# Designing a nanobody against a Nitrospira carrier domain

The target is a carrier domain-containing protein from Nitrospira sp.

Target sequence: MVNNAIEERVREIILERVPKSRKEGLGSTDQLLSGGLLDSLGILDVVTILEQTFDLTVDDEELVPENFESIESISAFIHKKRGAAESGPSKDV

Starting nanobody, numbered sequentially rather than by an antibody scheme: QVQLVESGGGLAKPGGSLRLSCVATGTTFRYLTLGWYRQAPGKDRELVAEITRKGSTNYADSVKGRFTISRDDAKNAVYLQMSDLKSEDTAVYYCNISATLLGAPERLRTEYWGQGTRVTVSS

The two are predicted to dock like this:
């Protein structure tokens, strides 16, 4: 259920920033940067919103197209970051 | 809509000082590289100074030790403190912001420019 909620929220954020003519039919694998839906400034604005929305920090090394090229890529990145943060206290076994 | 507004230009004497300011609306500076460029009459536009999101700076050789770039991300502003001004510093100065992702093709880099502020240094 967390992955579905993450993707729905990411889709909402992206839809607010793509051209109105491209909103309907926007697929989860559509290429945001290389497909011309957003430019690099638009992608970095989205990163800022994602950090606020999901209470996470994006490291400089993580600002690569592979992490933010599609709704699917962004959702996977967020899931991975939140999984690490949700590990909580030490899991010493 | 991204807008960049420069201010602080004007007339100065050799050895004088000016402080340029550039304020942005329509975006935030957090992940951006910020810069000042200048263009003298009849010459190509050239980099003067730039500052990365982490605060690393790069200066043209002709201004090192005399000019200082700084940023205030809370105010969405970038500054150029100019000291020990020389006649060759006469130009229109342009604010620039630049956005790219690590390893992305250069053609995908996004830039925005201000309208410029004139600096004249004359005896």
């Amino acid at each position: 259920m967390v992955n579905n909620a993450i993707e729905e929220r990411v889709r909402e954020i992206i839809l607010e920033r793509v051209p109105k003519s491209r909103k309907e039919g926007l697929g989860s694998t559509d290429q945001l940067l290389s497909g011309g839906l957003l430019d690099s400034l638009g992608i970095l604005d989205v990163v800022t919103i994602l950090e606020q929305t999901f209470d996470l920090t994006v490291d400089d090394e993580e600002l690569v197209p592979e992490n933010f090229e599609s709704i699917e890529s962004i959702s996977a990145f967020i899931h991975k970051k939140r999984g690490a943060a949700e590990s909580g206290p030490s899991k010493d076994v | 809509q991204v807008q960049l507004v420069e201010s602080g230009g004007g007339l100065a004497k050799p050895g004088g000082s000016l402080r340029l300011s550039c304020v942005a609306t329509g975006t935030t500076f957090r992940y951006l590289t910020l810069g000042w460029y200048r263009q003298a009459p009849g010459k190509d536009r050239e980099l003067v100074a730039e500052i990365t999101r982490k605060g690393s700076t790069n200066y043209a050789d002709s201004v090192k030790g005399r000019f200082t770039i700084s940023r205030d991300d809370a105010k969405n502003a970038v500054y150029l403190q100019m000291s020990d001004l020389k006649s060759e510093d006469t130009a229109v100065y342009y604010c620039n912001i630049s956005a790219t992702l690590l390893g992305a093709p250069e053609r995908l880099r996004t830039e925005y420019w201000g309208q410029g502020t004139r600096v004249t240094v004359s005896s």

Every structure here, and every gain, loss or tie in binding, is a computational estimate rather than a measurement.

## CDR1 and the target's helical face

Q: Is mutating the binder's tyrosine 31 to tryptophan predicted to be harmful or helpful?

A: Helpful, apparently. Tyr31 packs on the target's Leu44, Val47, Glu51 and Leu63 and hydrogen-bonds to Glu51. Tryptophan keeps the three hydrophobic partners, adds Val58 and hydrogen-bonds to Thr48 instead. Its larger ring probably covers this greasy patch better, and the variant becomes the working design.

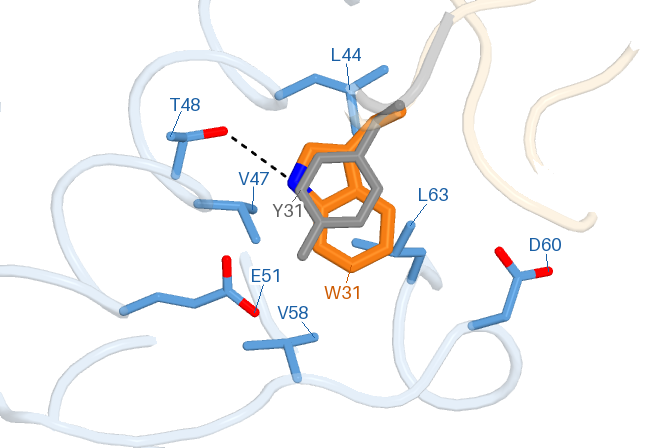
Tyrosine 31 to tryptophan, with the old side chain gray, the new one orange, and target residues including Leu44, Val47, Val58 and Leu63 blue. In every panel, a dashed line is a polar contact in that particular model; the text counts only contacts that most of the models share.

Q: With threonine 28 changed to phenylalanine, would the modelled binder hold the target more firmly?

A: Yes, more firmly. Threonine only grazes the target's Asp45 and Thr48. Phenylalanine packs on both, reaches Ile49 and makes a backbone hydrogen bond to Asp45. That seems to outweigh the loss of the bond from the binder's Trp31 to Thr48, and Phe28 is kept.

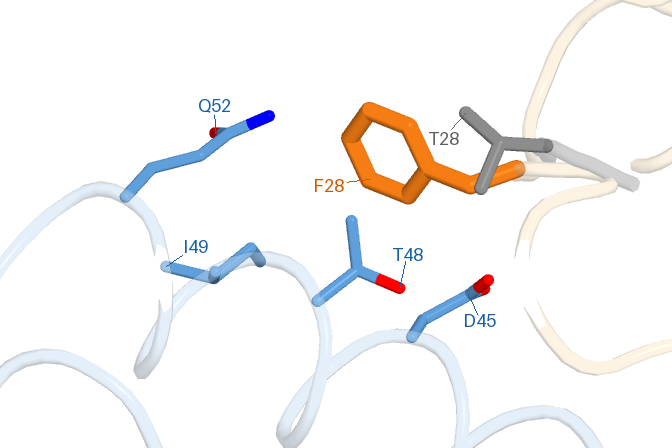
Threonine 28 to phenylalanine, beside the target's Asp45, Thr48, Ile49 and Gln52.

## Across the three binding loops

Q: What is the expected binding outcome of alanine 99 to leucine?

A: Probably greatly diminished binding. Ala99, in CDR3, rests against the target's Ser40 and Leu41. With leucine, no reliable bound arrangement emerges, so there are no new contacts to inspect. The space may fit little more than a methyl group. Alanine stays.

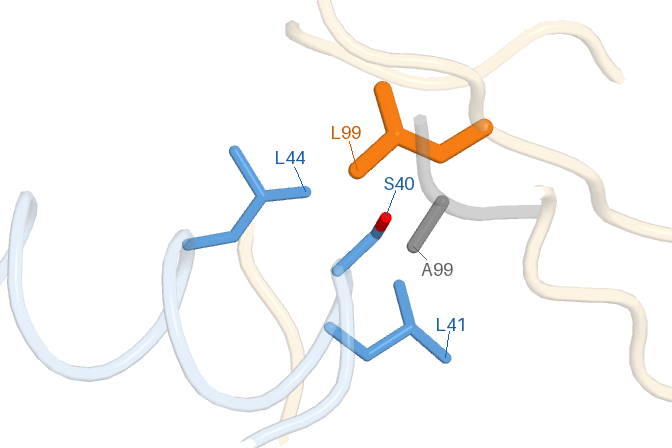
Alanine 99 to leucine, with the target's Ser40, Leu41 and Leu44.

Q: Are leucine 32 to isoleucine, arginine 53 to serine and tyrosine 112 to phenylalanine together predicted to harm or help?

A: They appear to harm. Positions 32 and 112 pack on the target's Leu41 both before and after. In CDR2, Arg53 brushes the target's Asp60 and Leu63, while serine finds no lasting partner. The binder's Trp31 also loses the packing it has by now on the target's Glu51. No single mutation can be blamed, and all are dropped.

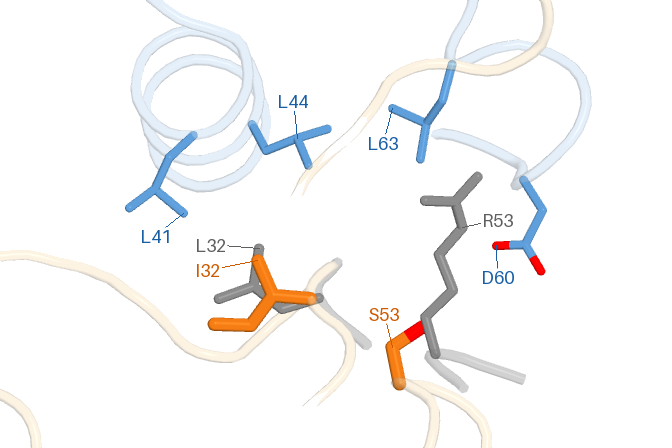
Leucine 32 to isoleucine and arginine 53 to serine, with the target's Leu41, Leu44, Asp60 and Leu63.

Q: Would phenylalanine 28 to asparagine, tryptophan 31 to tyrosine and lysine 54 to glutamate give a firmer predicted hold?

A: No, a much weaker one. Asn28 only skims the target's Asp45 and Thr48, giving up phenylalanine's packing and backbone bond. Tyr31 hydrogen-bonds to the target's Glu51 but lacks tryptophan's reach to Val58 and Asp60. Glu54 replaces a salt bridge to the target's Asp60 with a nearby like charge. Each could contribute, and none is kept.

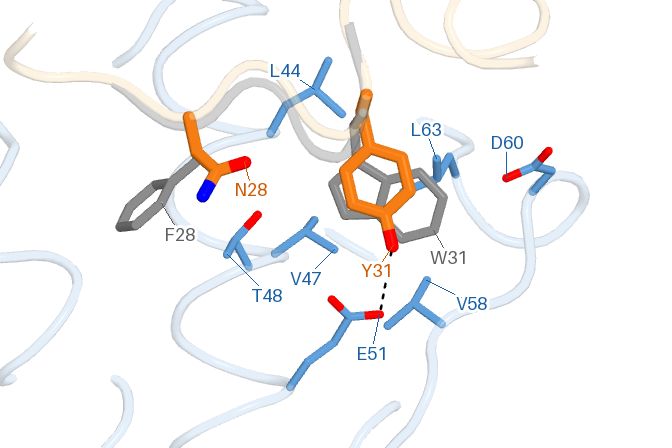
Tryptophan 31 to tyrosine and phenylalanine 28 to asparagine, with target residues including Val47, Thr48, Glu51 and Val58.

Q: What binding outcome is expected from tryptophan 31 to isoleucine, leucine 101 to isoleucine and threonine 110 to valine?

A: Probably far weaker binding. In the working design, Trp31 covers its broad patch, Leu101 packs on the target's Ser40, Ile43, Leu44 and Pro65, and Thr110 touches Asp39 and Leu41 while hydrogen-bonding to Ser40's backbone. Isoleucine is smaller than tryptophan and branches earlier than leucine, and valine lacks threonine's hydroxyl. The discarded variant yields no dependable complex, so these effects cannot be separated.

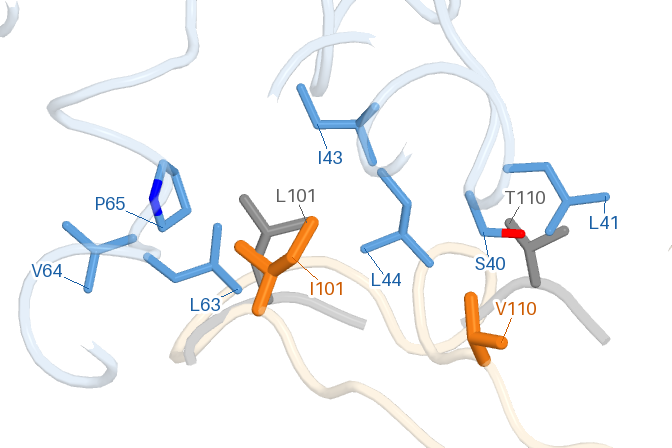
Leucine 101 to isoleucine and threonine 110 to valine, with target residues including Ser40, Leu41, Ile43 and Pro65.

Q: Is combining arginine 53 to histidine, threonine 100 to leucine and leucine 108 to aspartate harmful or helpful in the model?

A: Helpful, it seems. His53 hydrogen-bonds to the target's Asp60, which arginine only brushes. Position 100 remains in glancing contact with the target's Ser40 and Leu44. Asp108 gives up leucine's packing on the target's Leu33 but keeps the backbone bond to Ser40. Elsewhere, the binder's Trp31 gains a hydrogen bond to Glu51, and its Leu32 gains packing on Leu44. The credit belongs to the set, and all three enter the working design.

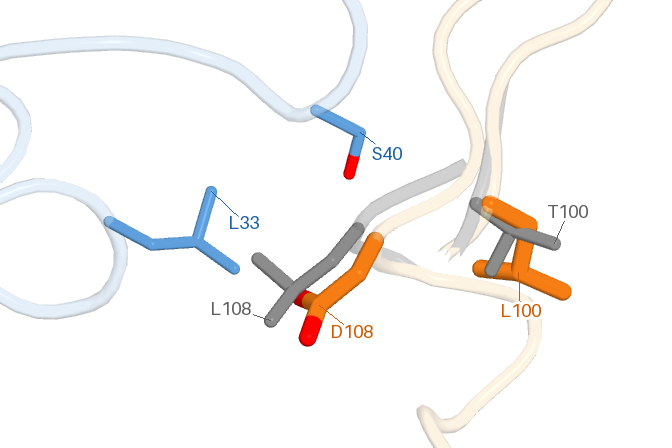
Leucine 108 to aspartate and threonine 100 to leucine, with the target's Leu33 and Ser40.

## The side chains of CDR1

Q: With tryptophan 31 changed to aspartate, is the binder predicted to grip more firmly?

A: No, far less firmly. Of the ring's contacts with the target's Leu44, Val47, Glu51, Val58 and Leu63, aspartate keeps only Leu63, and its charge sits near the target's Asp60. Other contacts shift, with the binder's Lys54 no longer packing on Asp60. A small acid seems badly suited to a hydrophobic patch edged with acids, so Trp31 stays.

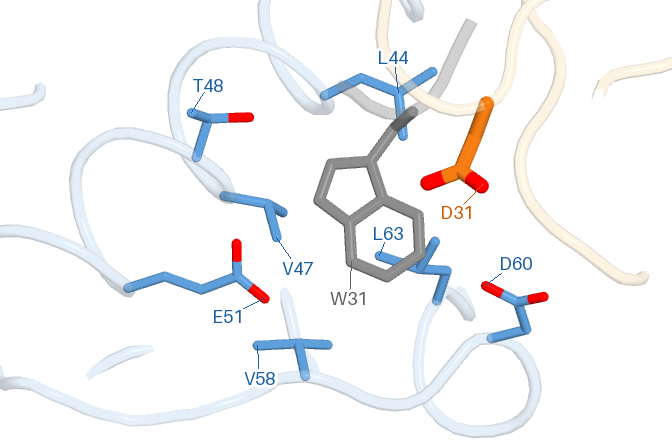
Tryptophan 31 to aspartate, with target residues including Leu44, Val47, Asp60 and Leu63.

Q: What is the expected effect on binding of phenylalanine 28 to methionine?

A: Probably little change. Methionine reproduces the packing on the target's Asp45, Thr48 and Ile49, along with the backbone bond to Asp45. This suggests that nonpolar bulk matters here more than an aromatic ring. The working design keeps phenylalanine.

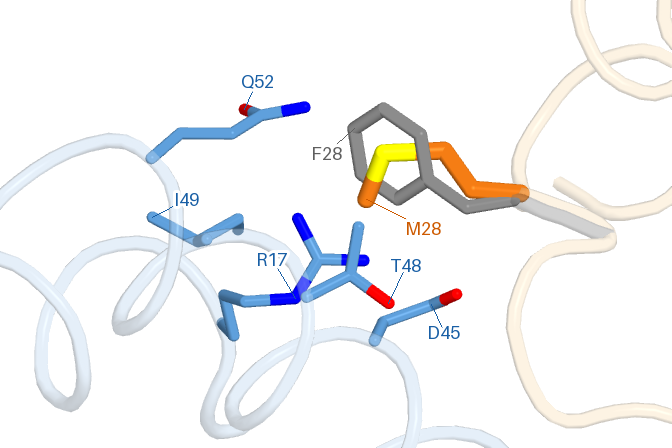
Phenylalanine 28 to methionine, with target residues including Asp45, Thr48 and Ile49.

## The edges of the interface

Q: Is leucine 102 to proline predicted to hurt or help?

A: It appears to hurt. Leu102, in CDR3, packs on the target's Glu61 and Val64 and makes a backbone-to-backbone hydrogen bond with Leu63. Proline merely packs on Leu63. It has no backbone NH to donate, which may explain the missing bond. Neighboring contacts rearrange too, and leucine stays.

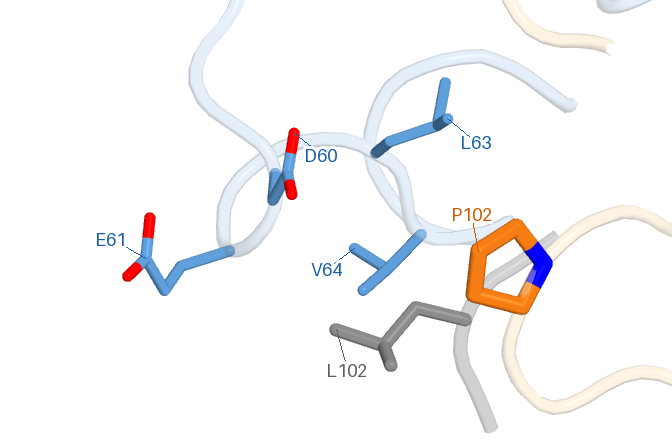
Leucine 102 to proline, beside the target's Asp60, Glu61, Leu63 and Val64.

Q: Would glycine 26 to tyrosine tighten the modelled hold?

A: No, it loosens it greatly. Gly26, in CDR1, hardly touches the target's Asp45. Tyrosine packs on that residue and hydrogen-bonds to the target backbone at Leu41 and Asp45. However, the binder's Phe28 loses its backbone bond, Arg30 its packing on the target's Thr48, and Trp31 its bond to Glu51. The new contacts seem to come at the expense of the rest of the loop. Glycine stays.

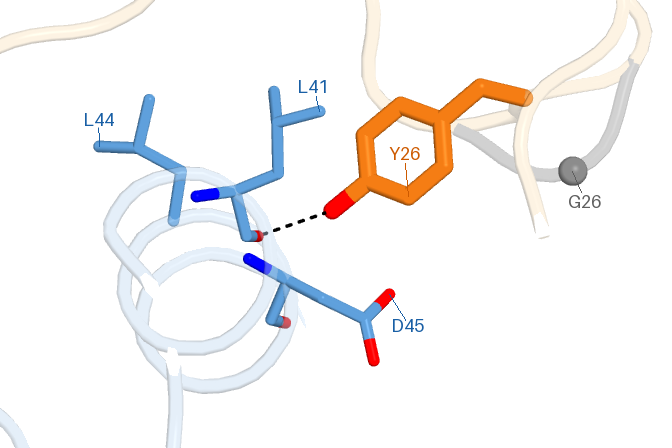
Glycine 26 to tyrosine, with the old binder laid onto the new pose near the target's Leu41, Leu44 and Asp45.

Q: What binding outcome is expected from alanine 104 to threonine?

A: Probably much the same binding. Threonine turns alanine's faint touch on the target's Pro65 into real packing, while the binder's Leu32 loses contact with the target's Leu44. This CDR3 position appears tolerant, and the mutation is not carried forward.

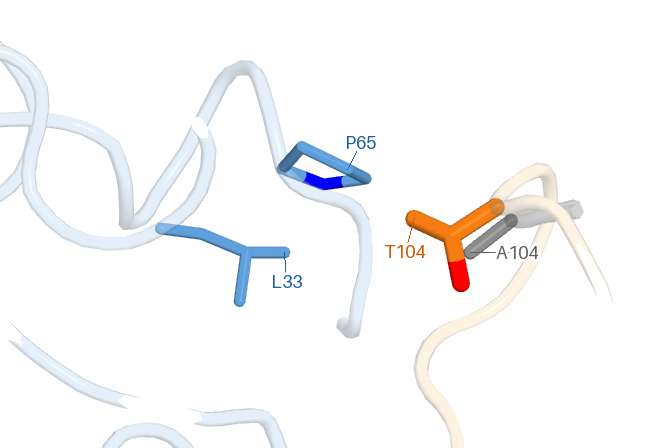
Alanine 104 to threonine, near the target's Leu33 and Pro65.

## CDR3 and CDR1 along the target helix

Q: Is leucine 101 to tyrosine harmful or helpful to predicted binding?

A: Harmful, apparently. Leucine nestles among the target's Ser40, Ile43, Leu44, Val64 and Pro65. Tyrosine keeps only Pro65 and picks up Leu33, and the binder's Trp31 and Leu32 lose contacts too. The long, polar-tipped ring probably fits this hollow poorly, so leucine remains.

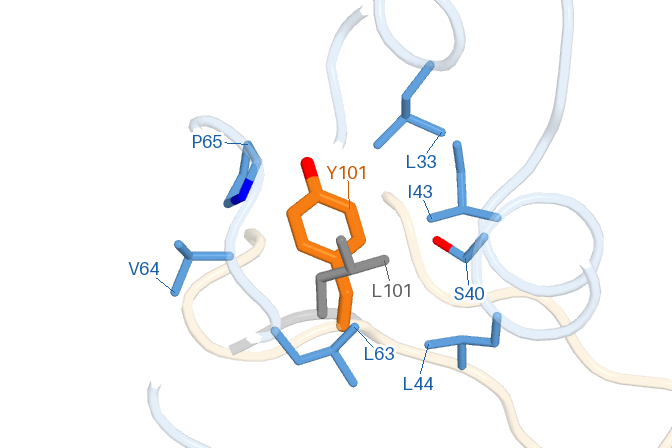
Leucine 101 to tyrosine, with target residues including Leu33, Ile43, Leu44 and Pro65.

Q: Would the binder be expected to hold more firmly with arginine 30 to glutamine, histidine 53 to lysine and leucine 101 to lysine?

A: No, much less firmly, with no trustworthy complex to examine. The variant removes Arg30, which packs on the target's Thr48 and salt-bridges Glu51, and His53, which bonds to Asp60. It also puts a charge where Leu101 meets mostly hydrophobic partners. Any of these could be responsible, and none is kept.

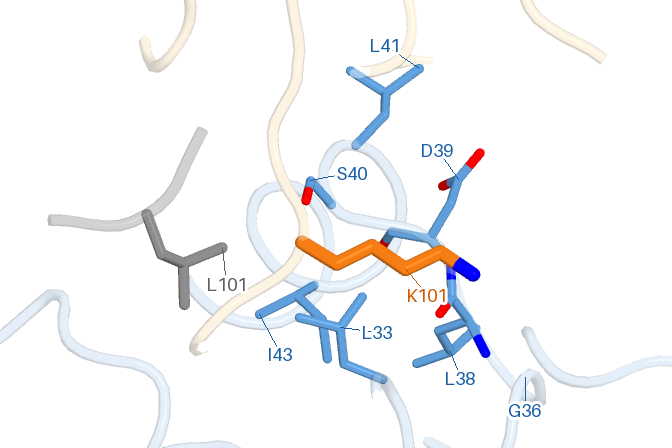
Leucine 101 to lysine, with the variant laid onto the earlier design's pose near target residues including Leu33, Ser40 and Ile43.

Q: What is the expected binding outcome of phenylalanine 28 to glycine?

A: Probably diminished binding. Glycine keeps none of the contacts with the target's Asp45, Thr48 and Ile49. The binder's Thr27 and Trp31 also lose their hydrogen bonds to Asp45 and Glu51. A large side chain here may steady the whole loop, and Phe28 stays.

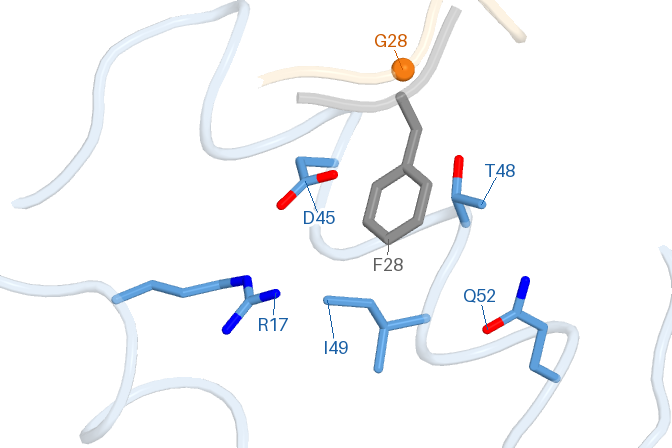
Phenylalanine 28 to glycine, with target residues including Asp45, Thr48 and Ile49.

Q: Is glycine 26 to serine predicted to harm or help?

A: It appears very harmful, and is dropped. Glycine's faint contact with the target's Asp45 disappears and serine makes no stable one, which hardly explains so large an effect. Since tyrosine also fares badly here, the loop may need a backbone shape that glycine adopts most easily.

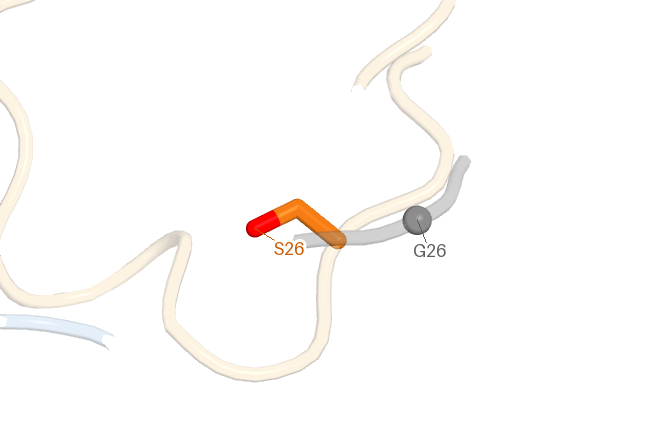
Glycine 26 to serine, with the old binder laid onto the new pose and no target residue close enough to draw.

## What this target wants

The best design carries Phe28, Trp31, His53, Leu100 and Asp108. It is predicted to bind far better than the starting nanobody, with a confidently modelled interface.

Final sequence: QVQLVESGGGLAKPGGSLRLSCVATGTFFRWLTLGWYRQAPGKDRELVAEITHKGSTNYADSVKGRFTISRDDAKNAVYLQMSDLKSEDTAVYYCNISALLLGAPERDRTEYWGQGTRVTVSS

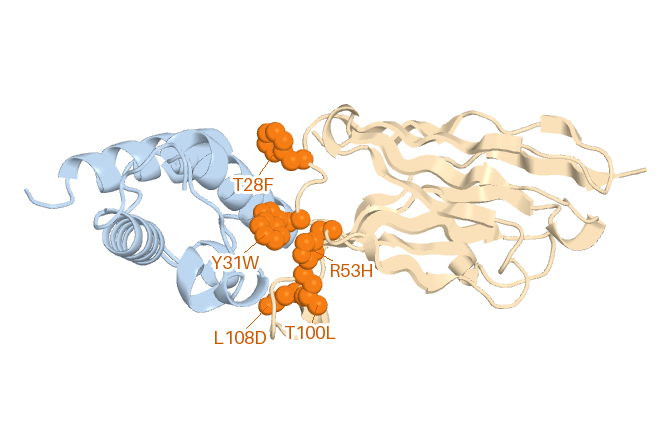
The final complex, with the target pale blue, the binder pale orange and the side chains that differ from the start as orange spheres.

The predictions favor large nonpolar side chains in CDR1: tryptophan at 31 over the target's Leu44, Val47, Val58 and Leu63, and phenylalanine or methionine at 28 against Thr48 and Ile49. In CDR3, they favor leucine at 101 beside the target's Ile43, and leucine at 102 with its backbone bond to Leu63. The binder's Thr27, Leu32, Ile97, Ala99, Thr110 and Tyr112 surround the target's Leu41.

The target's acids are met by basic or hydrogen-bonding partners, with Arg30 at Glu51 and with His53 and Lys54 at Asp60, although these positions are only mutated in combinations.

The predictions argue against acids near the target's Asp60, bulk at binder position 99, tyrosine at 101, proline at 102, stripping the side chain from 28, and replacing Gly26, even when the replacement adds contacts of its own.